# A nanobody against a HicB family antitoxin

The starting design is a 115-residue nanobody modelled against the strands and adjoining loops of its target, a bacterial HicB family antitoxin from a type II toxin-antitoxin system. None of the binders here has been made or tested; structures and binding effects alike are computed.

Target sequence: MNEYLVIYEEENGSWGAWCPDVDCVFAAGKSREEVESLMKEALEGYFSYLRETGEKIPEPTFSEAGLVAA

Starting design: QVQLQESGGGLVQAGGSLRLSCAVSGITDSNYVGYWYRQAPGKQRELVAIIDSDGRTYYADSAKGRFTISRDNTKNTVYLQMDNLKPEDTAVYYCNARRMLSSYWGQGTQVTVSS

Structure prediction before any mutation:
Amino acid sequence: MNEYLVIYEEENGSWGAWCPDVDCVFAAGKSREEVESLMKEALEGYFSYLRETGEKIPEPTFSEAGLVAA
Amino acid sequence: QVQLQESGGGLVQAGGSLRLSCAVSGITDSNYVGYWYRQAPGKQRELVAIIDSDGRTYYADSAKGRFTISRDNTKNTVYLQMDNLKPEDTAVYYCNARRMLSSYWGQGTQVTVSS
Repeated sequence: MNEYLVIYEEENGSWGAWCPDVDCVFAAGKSREEVESLMKEALEGYFSYLRETGEKIPEPTFSEAGLVAA
Repeated sequence: QVQLQESGGGLVQAGGSLRLSCAVSGITDSNYVGYWYRQAPGKQRELVAIIDSDGRTYYADSAKGRFTISRDNTKNTVYLQMDNLKPEDTAVYYCNARRMLSSYWGQGTQVTVSS
């Protein structure tokens, strides 16, 4: 199981999240909690797709706290 | 109009230090996440360090312990202090600022580390 850094950002009550090591996966929502959940689902779904198609799972390059297991 | 301008690159001997600067104009409330990337010839661009709008920092494993990202919101500038430089750190270093889904890039500054 790998852990991935997710960066969260907020502007005027809107929240966004993206993953530097998997830059095609991002989420937006109305709260940090919502985007945390959306990012986990999005990463899991994208990795399931990569496995099904035989593509390589991007390796995490950040190992600091605040990472998302996927 | 958002513009990023990197500076501070140059030639340095292995073991030396450099401080890169990224002047950010057009984002006046400092509400952006700052990034430093680098790209060596023939290699993919890699993310090196991140500083969010609250000043939290994150480092790629390749930079941890040697590089320090910081910001000065009064000057609207993001910095990368690079210590104990190695020849493999030779690359063009790019500053990137993200604000929600908008992404802005500088043109890069060359860092060359000789052995």

Residues are numbered sequentially along each chain, without an antibody numbering scheme. The binder's CDR2 residues I50 and Y58, together with V33 of CDR1 and framework residues L47 and A60, cover a hydrophobic patch formed by target L5, I7, P20 and F62. Binder Y35 and R98 lie against target W18, and binder R99 pairs with target E11. Framework residues D61 and K64 meet the target segment running from T61 to E64.

## The CDR3 arginines and the interface tyrosines

The first variant carries R98M in CDR3, and it is predicted to fall far short of the starting design. Arginine rests against target W18, whereas with methionine the binder has no reliably modelled pose. The substitution keeps a long side chain and removes its charge, but the contacts do not show why that costs so much.

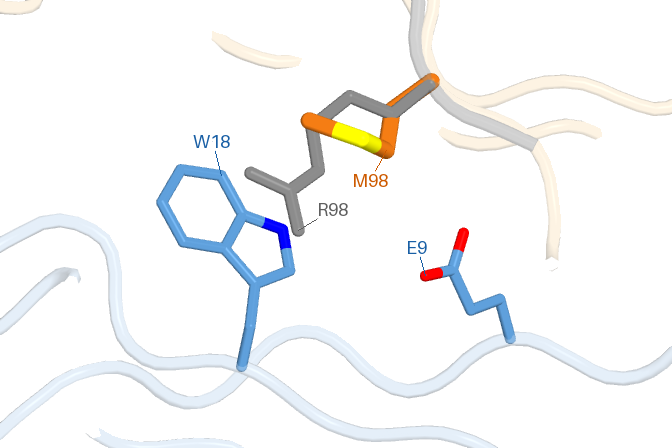
R98M laid onto the earlier pose near target E9 and W18, with the old side chain gray, the new one orange and target residues blue. Dashes in these pictures mark polar contacts in a single prediction; some don't hold up in repeat predictions, and the text doesn't count them.

The predicted outcome of R99K, one position along, is no real change in binding. Lysine keeps the salt bridge to target E11, and binder M100 picks up contacts with target E9 and E10. Either positive side chain seems able to partner the glutamate. The starting design remains the best so far.

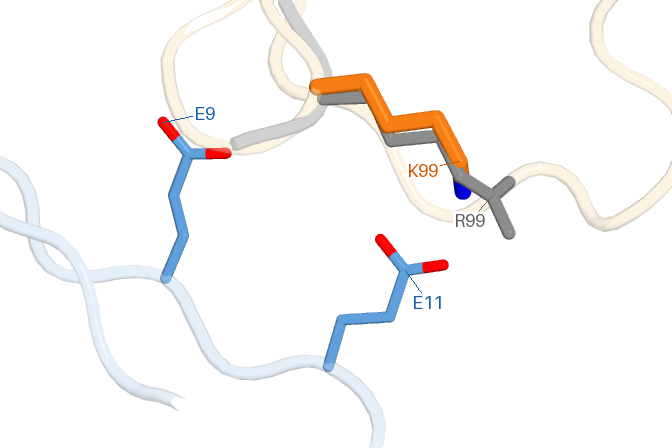
R99K beside target E9 and E11.

Y58M, in CDR2, probably brings a large loss in predicted affinity. The tyrosine lies across target L5, I7 and F62, and the methionine variant cannot be placed with confidence. A flexible hydrophobic chain may be a poor replacement for a broad, rigid ring on this patch.

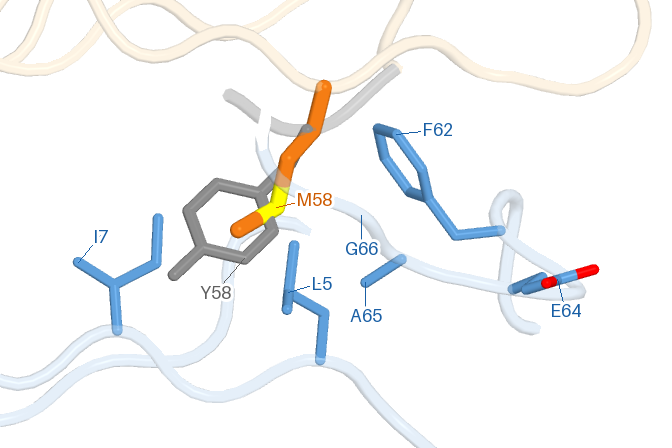
Y58M among target L5, I7, F62 and E64.

According to the model, Y35F in CDR1 impairs recognition of the target. Tyrosine both packs against target W18 and forms a hydrogen bond to it; with phenylalanine, the pose becomes uncertain. Since the two residues differ only by a hydroxyl group, that hydrogen bond is probably valuable.

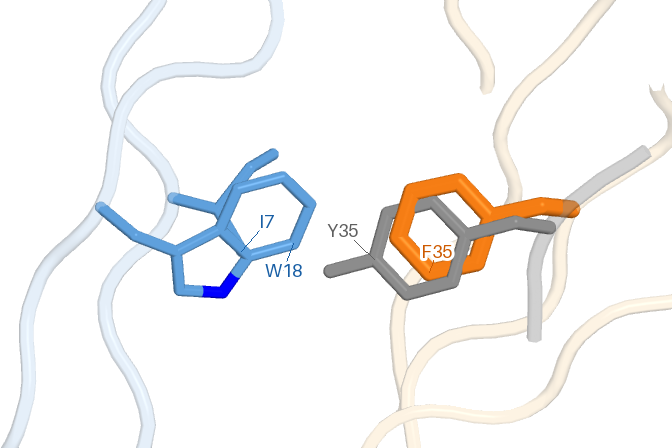
Y35F beside target I7 and W18.

With R99H, affinity is expected to decrease. Arginine forms a salt bridge with target E11, but histidine yields no dependable complex. It is shorter than arginine or lysine and mostly uncharged at neutral pH, which suggests that reach and positive charge both count here.

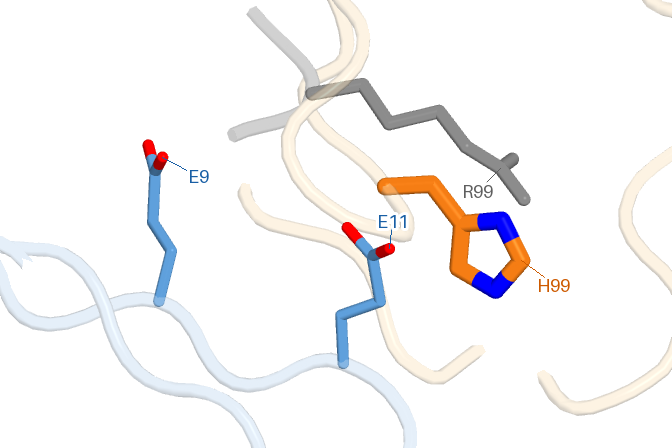
R99H near target E9 and E11.

## CDR2 and the surface around target F62

The Y58R variant is predicted to perform far below the best design so far, which is still the starting sequence. The ring that covers target L5, I7 and F62 gives way to a charged group, and no convincing pose emerges. These nonpolar residues would offer arginine little in return for the water it must shed.

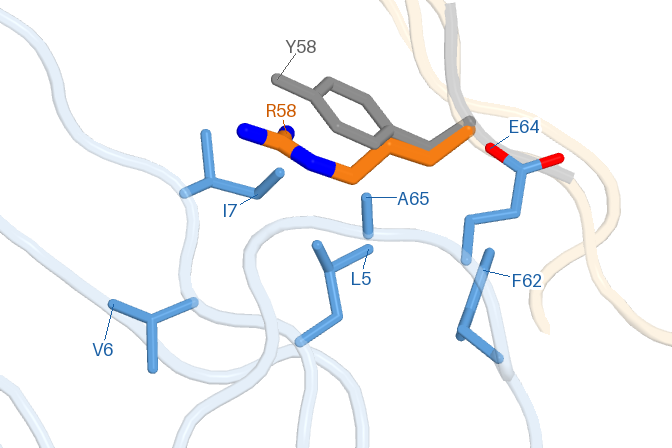
Y58R superimposed on the earlier pose, with target L5, I7, F62 and E64.

The computed result of T57V is essentially unchanged binding. Threonine only grazes target E64, and the similarly shaped valine makes no persistent contact. The hydroxyl therefore seems to contribute little, and the substitution is not carried forward.

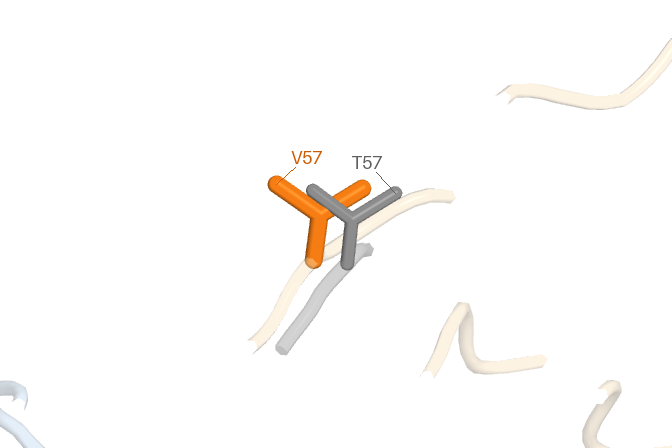
T57V, with no target residue near enough to be drawn.

For Y58E, the prediction is a steep drop in affinity. Glutamate replaces the ring on target L5, I7 and F62, and the binder's position is left unresolved. A negative charge appears no more welcome than a positive one, and nearby target E64 may add repulsion.

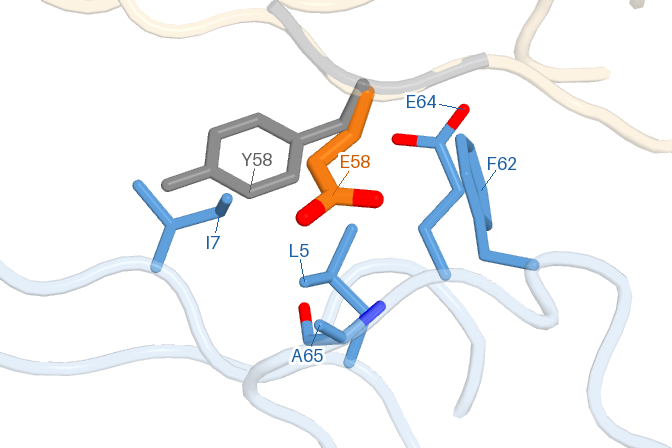
Y58E laid onto the earlier pose near target L5, I7, F62 and E64.

In the model, Y58D severely impairs recognition. Aspartate has the charge of glutamate with even less carbon to cover the surface under the tyrosine, and again there is no trustworthy pose. All the replacements so far at this position remove the aromatic ring, a plausible common cause.

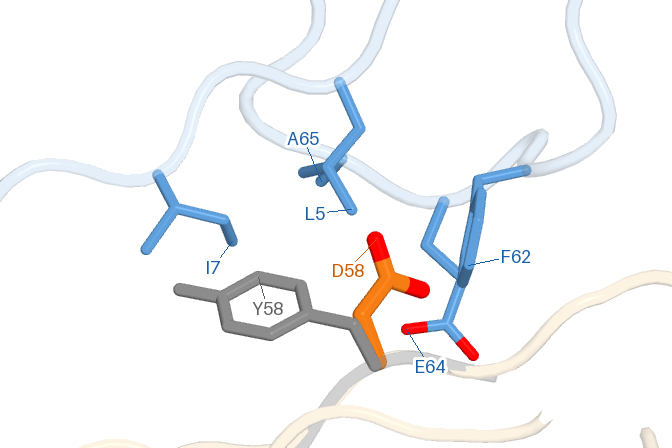
Y58D superimposed on the earlier pose beside target L5, I7, F62 and E64.

With I50R, also in CDR2, affinity is expected to fall sharply. Isoleucine fits against target I7 and F62, while the arginine variant has no clear placement. A long, charged side chain probably suits neither the space nor the chemistry of this site.

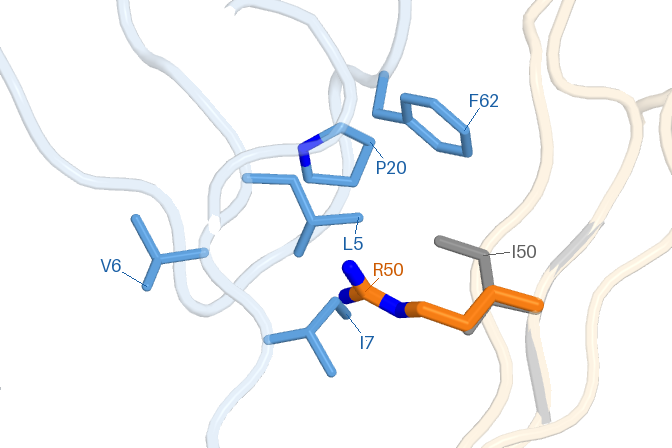
I50R laid onto the earlier pose among target L5, I7, P20 and F62.

The Y59W variant is predicted to outperform the best design so far by a wide margin. Tyrosine only brushes target T61, F62 and E64, whereas W59 forms a backbone-to-backbone hydrogen bond with target S63. Because that bond uses main-chain atoms, the larger ring presumably acts indirectly, by changing how CDR2 sits against the target strand.

Other contacts shift too. Binder N31 gains a hydrogen bond to target E10, binder Y35 gains one to target E9, and binder L47 reaches target W18. In exchange, the binder loses the hydrogen bonds from its D61 to target S63 and from its M100 to target E9, along with the packing of its K64 against target E64. Y59W is carried forward.

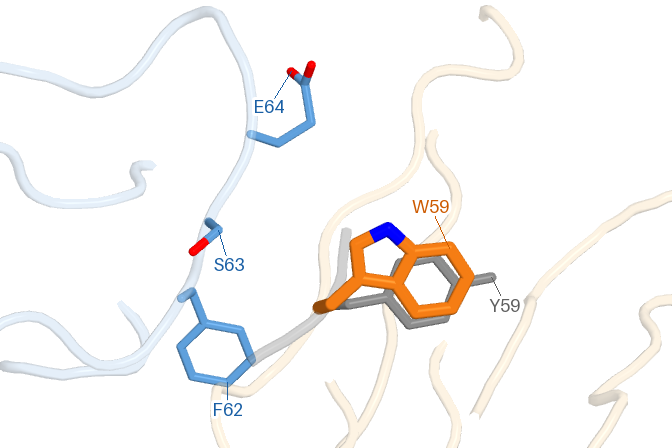
Y59W alongside target F62, S63 and E64.

On this new background, the predicted outcome of I50E is a large loss of binding. The isoleucine that contacts target I7 and F62 becomes a carboxylate, and the complex can no longer be modelled reliably. With both charges disfavored, position 50 appears to need a nonpolar side chain.

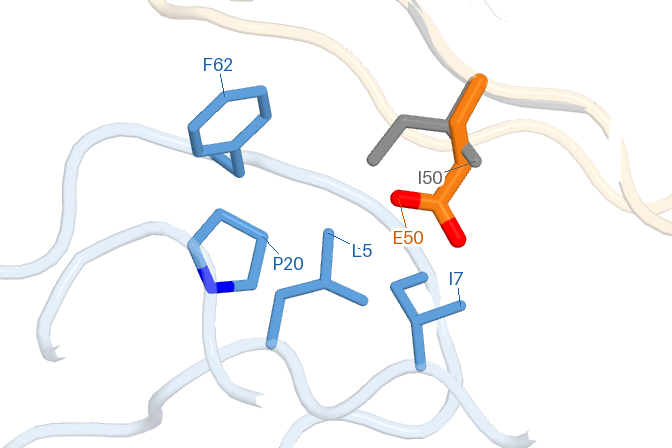
I50E superimposed on the earlier pose, with target L5, I7, P20 and F62.

## Around target E9, E10 and W18

R98G probably brings a gain in predicted affinity. In the Y59W design, arginine packs against target E9 and W18 and forms a salt bridge with E9; glycine scarcely reaches E9. Meanwhile, binder Y35 gains packing against target I7, and binder L101 against target E11.

Loss of charge alone is an unlikely explanation, given the result for R98M. Removing bulk or freeing the backbone may let neighboring residues settle, although the two substitutions are made on different backgrounds. The best design so far now carries Y59W and R98G.

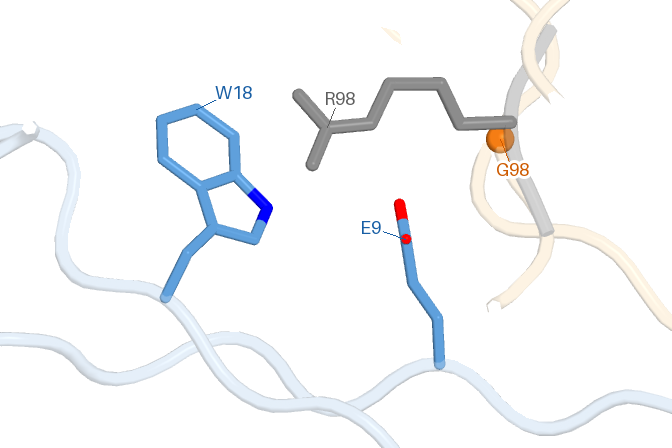
R98G beside target E9 and W18.

According to the model, Y35H greatly weakens recognition. By now the tyrosine packs against target I7 and W18 and forms hydrogen bonds with E9 and W18. Histidine retains only the packing against W18, probably because its smaller ring cannot put a polar atom where the hydroxyl sits. Y35 stays.

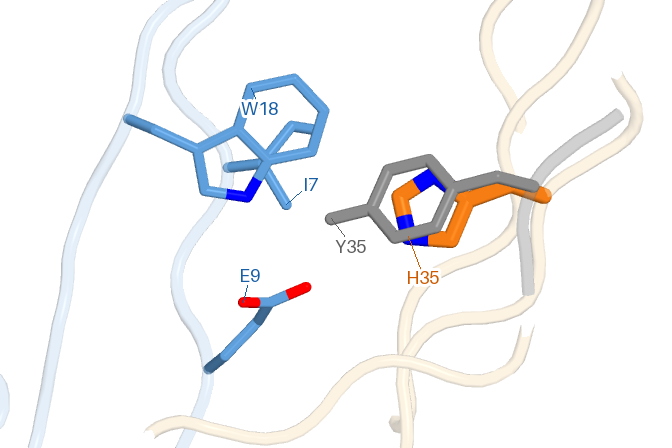
Y35H among target I7, E9 and W18.

With N31V in CDR1, affinity is expected to stay about the same. Asparagine forms hydrogen bonds with target E10, including its backbone, while valine makes only glancing contact. Such bonds may be worth little if water can readily replace them. The substitution is not kept.

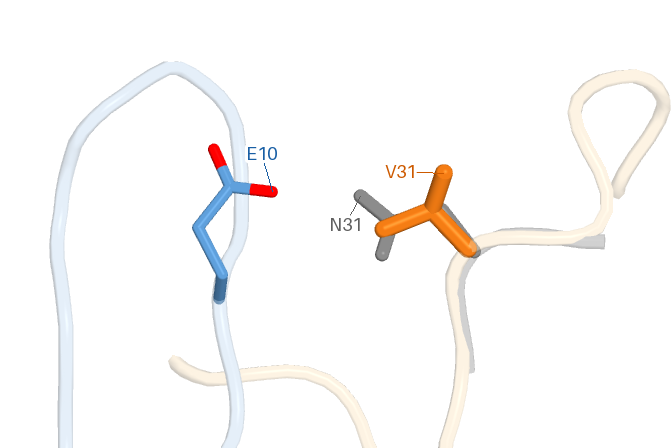
N31V next to target E10.

## Along the target strands bearing S63 and I7

The Y58H variant is predicted to perform much worse than the best design so far. In the current pose, tyrosine rests on target L5, S63 and E64; with histidine, no well-defined complex is found. Aromatic character alone seems insufficient when the ring is smaller and more polar.

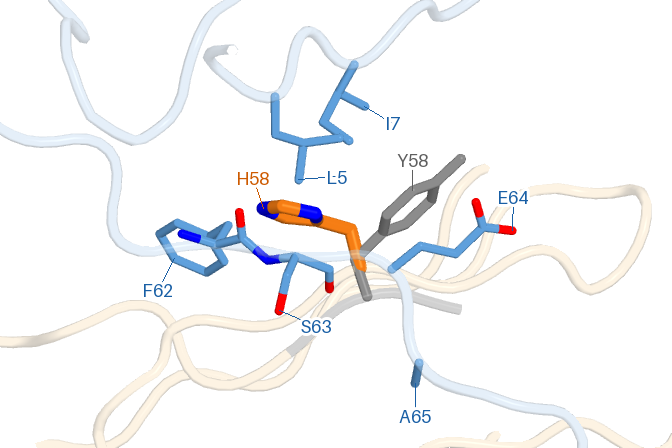
Y58H laid onto the earlier pose near target L5, I7, S63 and E64.

The computed result of W59N is a large loss of binding. Tryptophan here makes its backbone hydrogen bond with target S63 and also lies against A65, whereas the asparagine variant has no secure placement. Asparagine offers the same backbone groups, so the large side chain probably helps hold them in position.

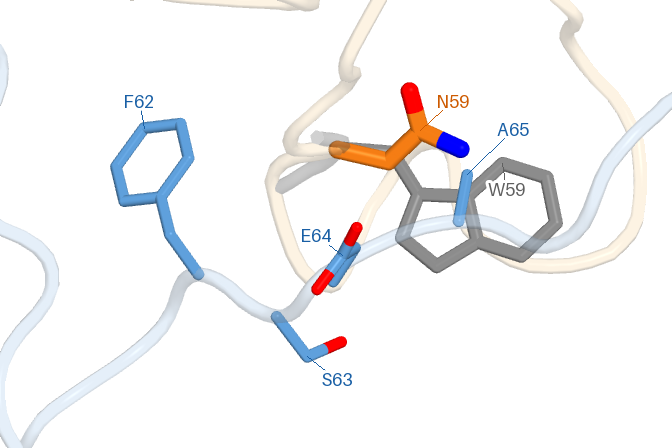
W59N alongside target F62, S63, E64 and A65.

For V33A in CDR1, the prediction is a loss in affinity. Valine contacts target I7 and E9, but alanine reaches only E9. Binder M100 also loses its packing against target E10, S14 and W15, suggesting that a small gap under CDR1 can unsettle CDR3. V33 is retained.

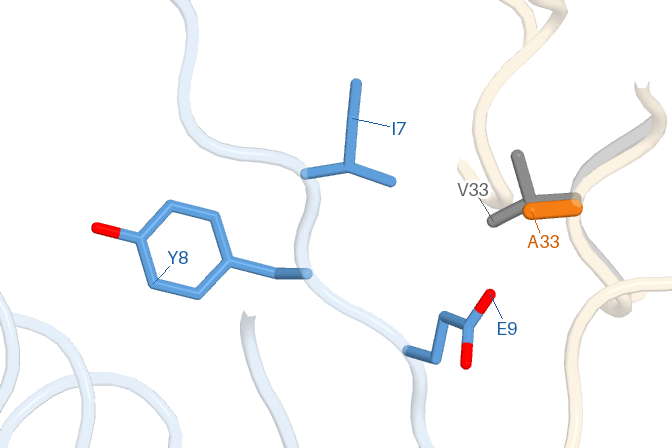
V33A beside target I7, Y8 and E9.

## The whole interface

The best design overall carries Y59W and R98G. It is predicted to bind far better than the starting design, and its interface is modelled with confidence.

Final design: QVQLQESGGGLVQAGGSLRLSCAVSGITDSNYVGYWYRQAPGKQRELVAIIDSDGRTYWADSAKGRFTISRDNTKNTVYLQMDNLKPEDTAVYYCNAGRMLSSYWGQGTQVTVSS

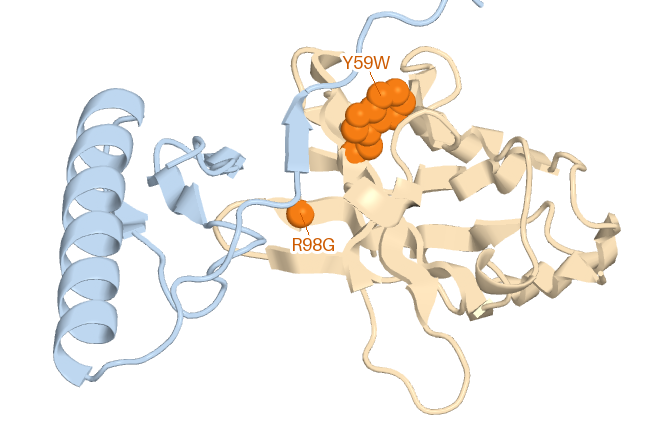
The final complex, with the target pale blue, the binder pale orange and the substituted positions Y59W and R98G as orange spheres.

The predictions favor a binder that pairs its backbone with the target's T61 to A65 segment. In the final design, binder T57, W59 and D61 form main-chain hydrogen bonds with target A65, S63 and T61, respectively, and binder R56 adds a salt bridge to target E64. Of the residues compared, tryptophan is preferred at position 59 and tyrosine at 58. The hydrophobic patch favors branched, nonpolar side chains, with binder I50 against target I7 and F62 and binder V33 against I7. Position 35 favors tyrosine, whose ring and hydroxyl together engage target I7, E9 and W18.

In CDR3, the predictions favor glycine at 98, at least alongside W59, and arginine or lysine at 99, as judged on the starting design. Positions 31 and 57 each tolerate valine. The changes to avoid are a charge at 50 or 58, methionine at 58 or 98, histidine at 58 or 99, loss of the hydroxyl at 35, and smaller side chains at 33 or 59.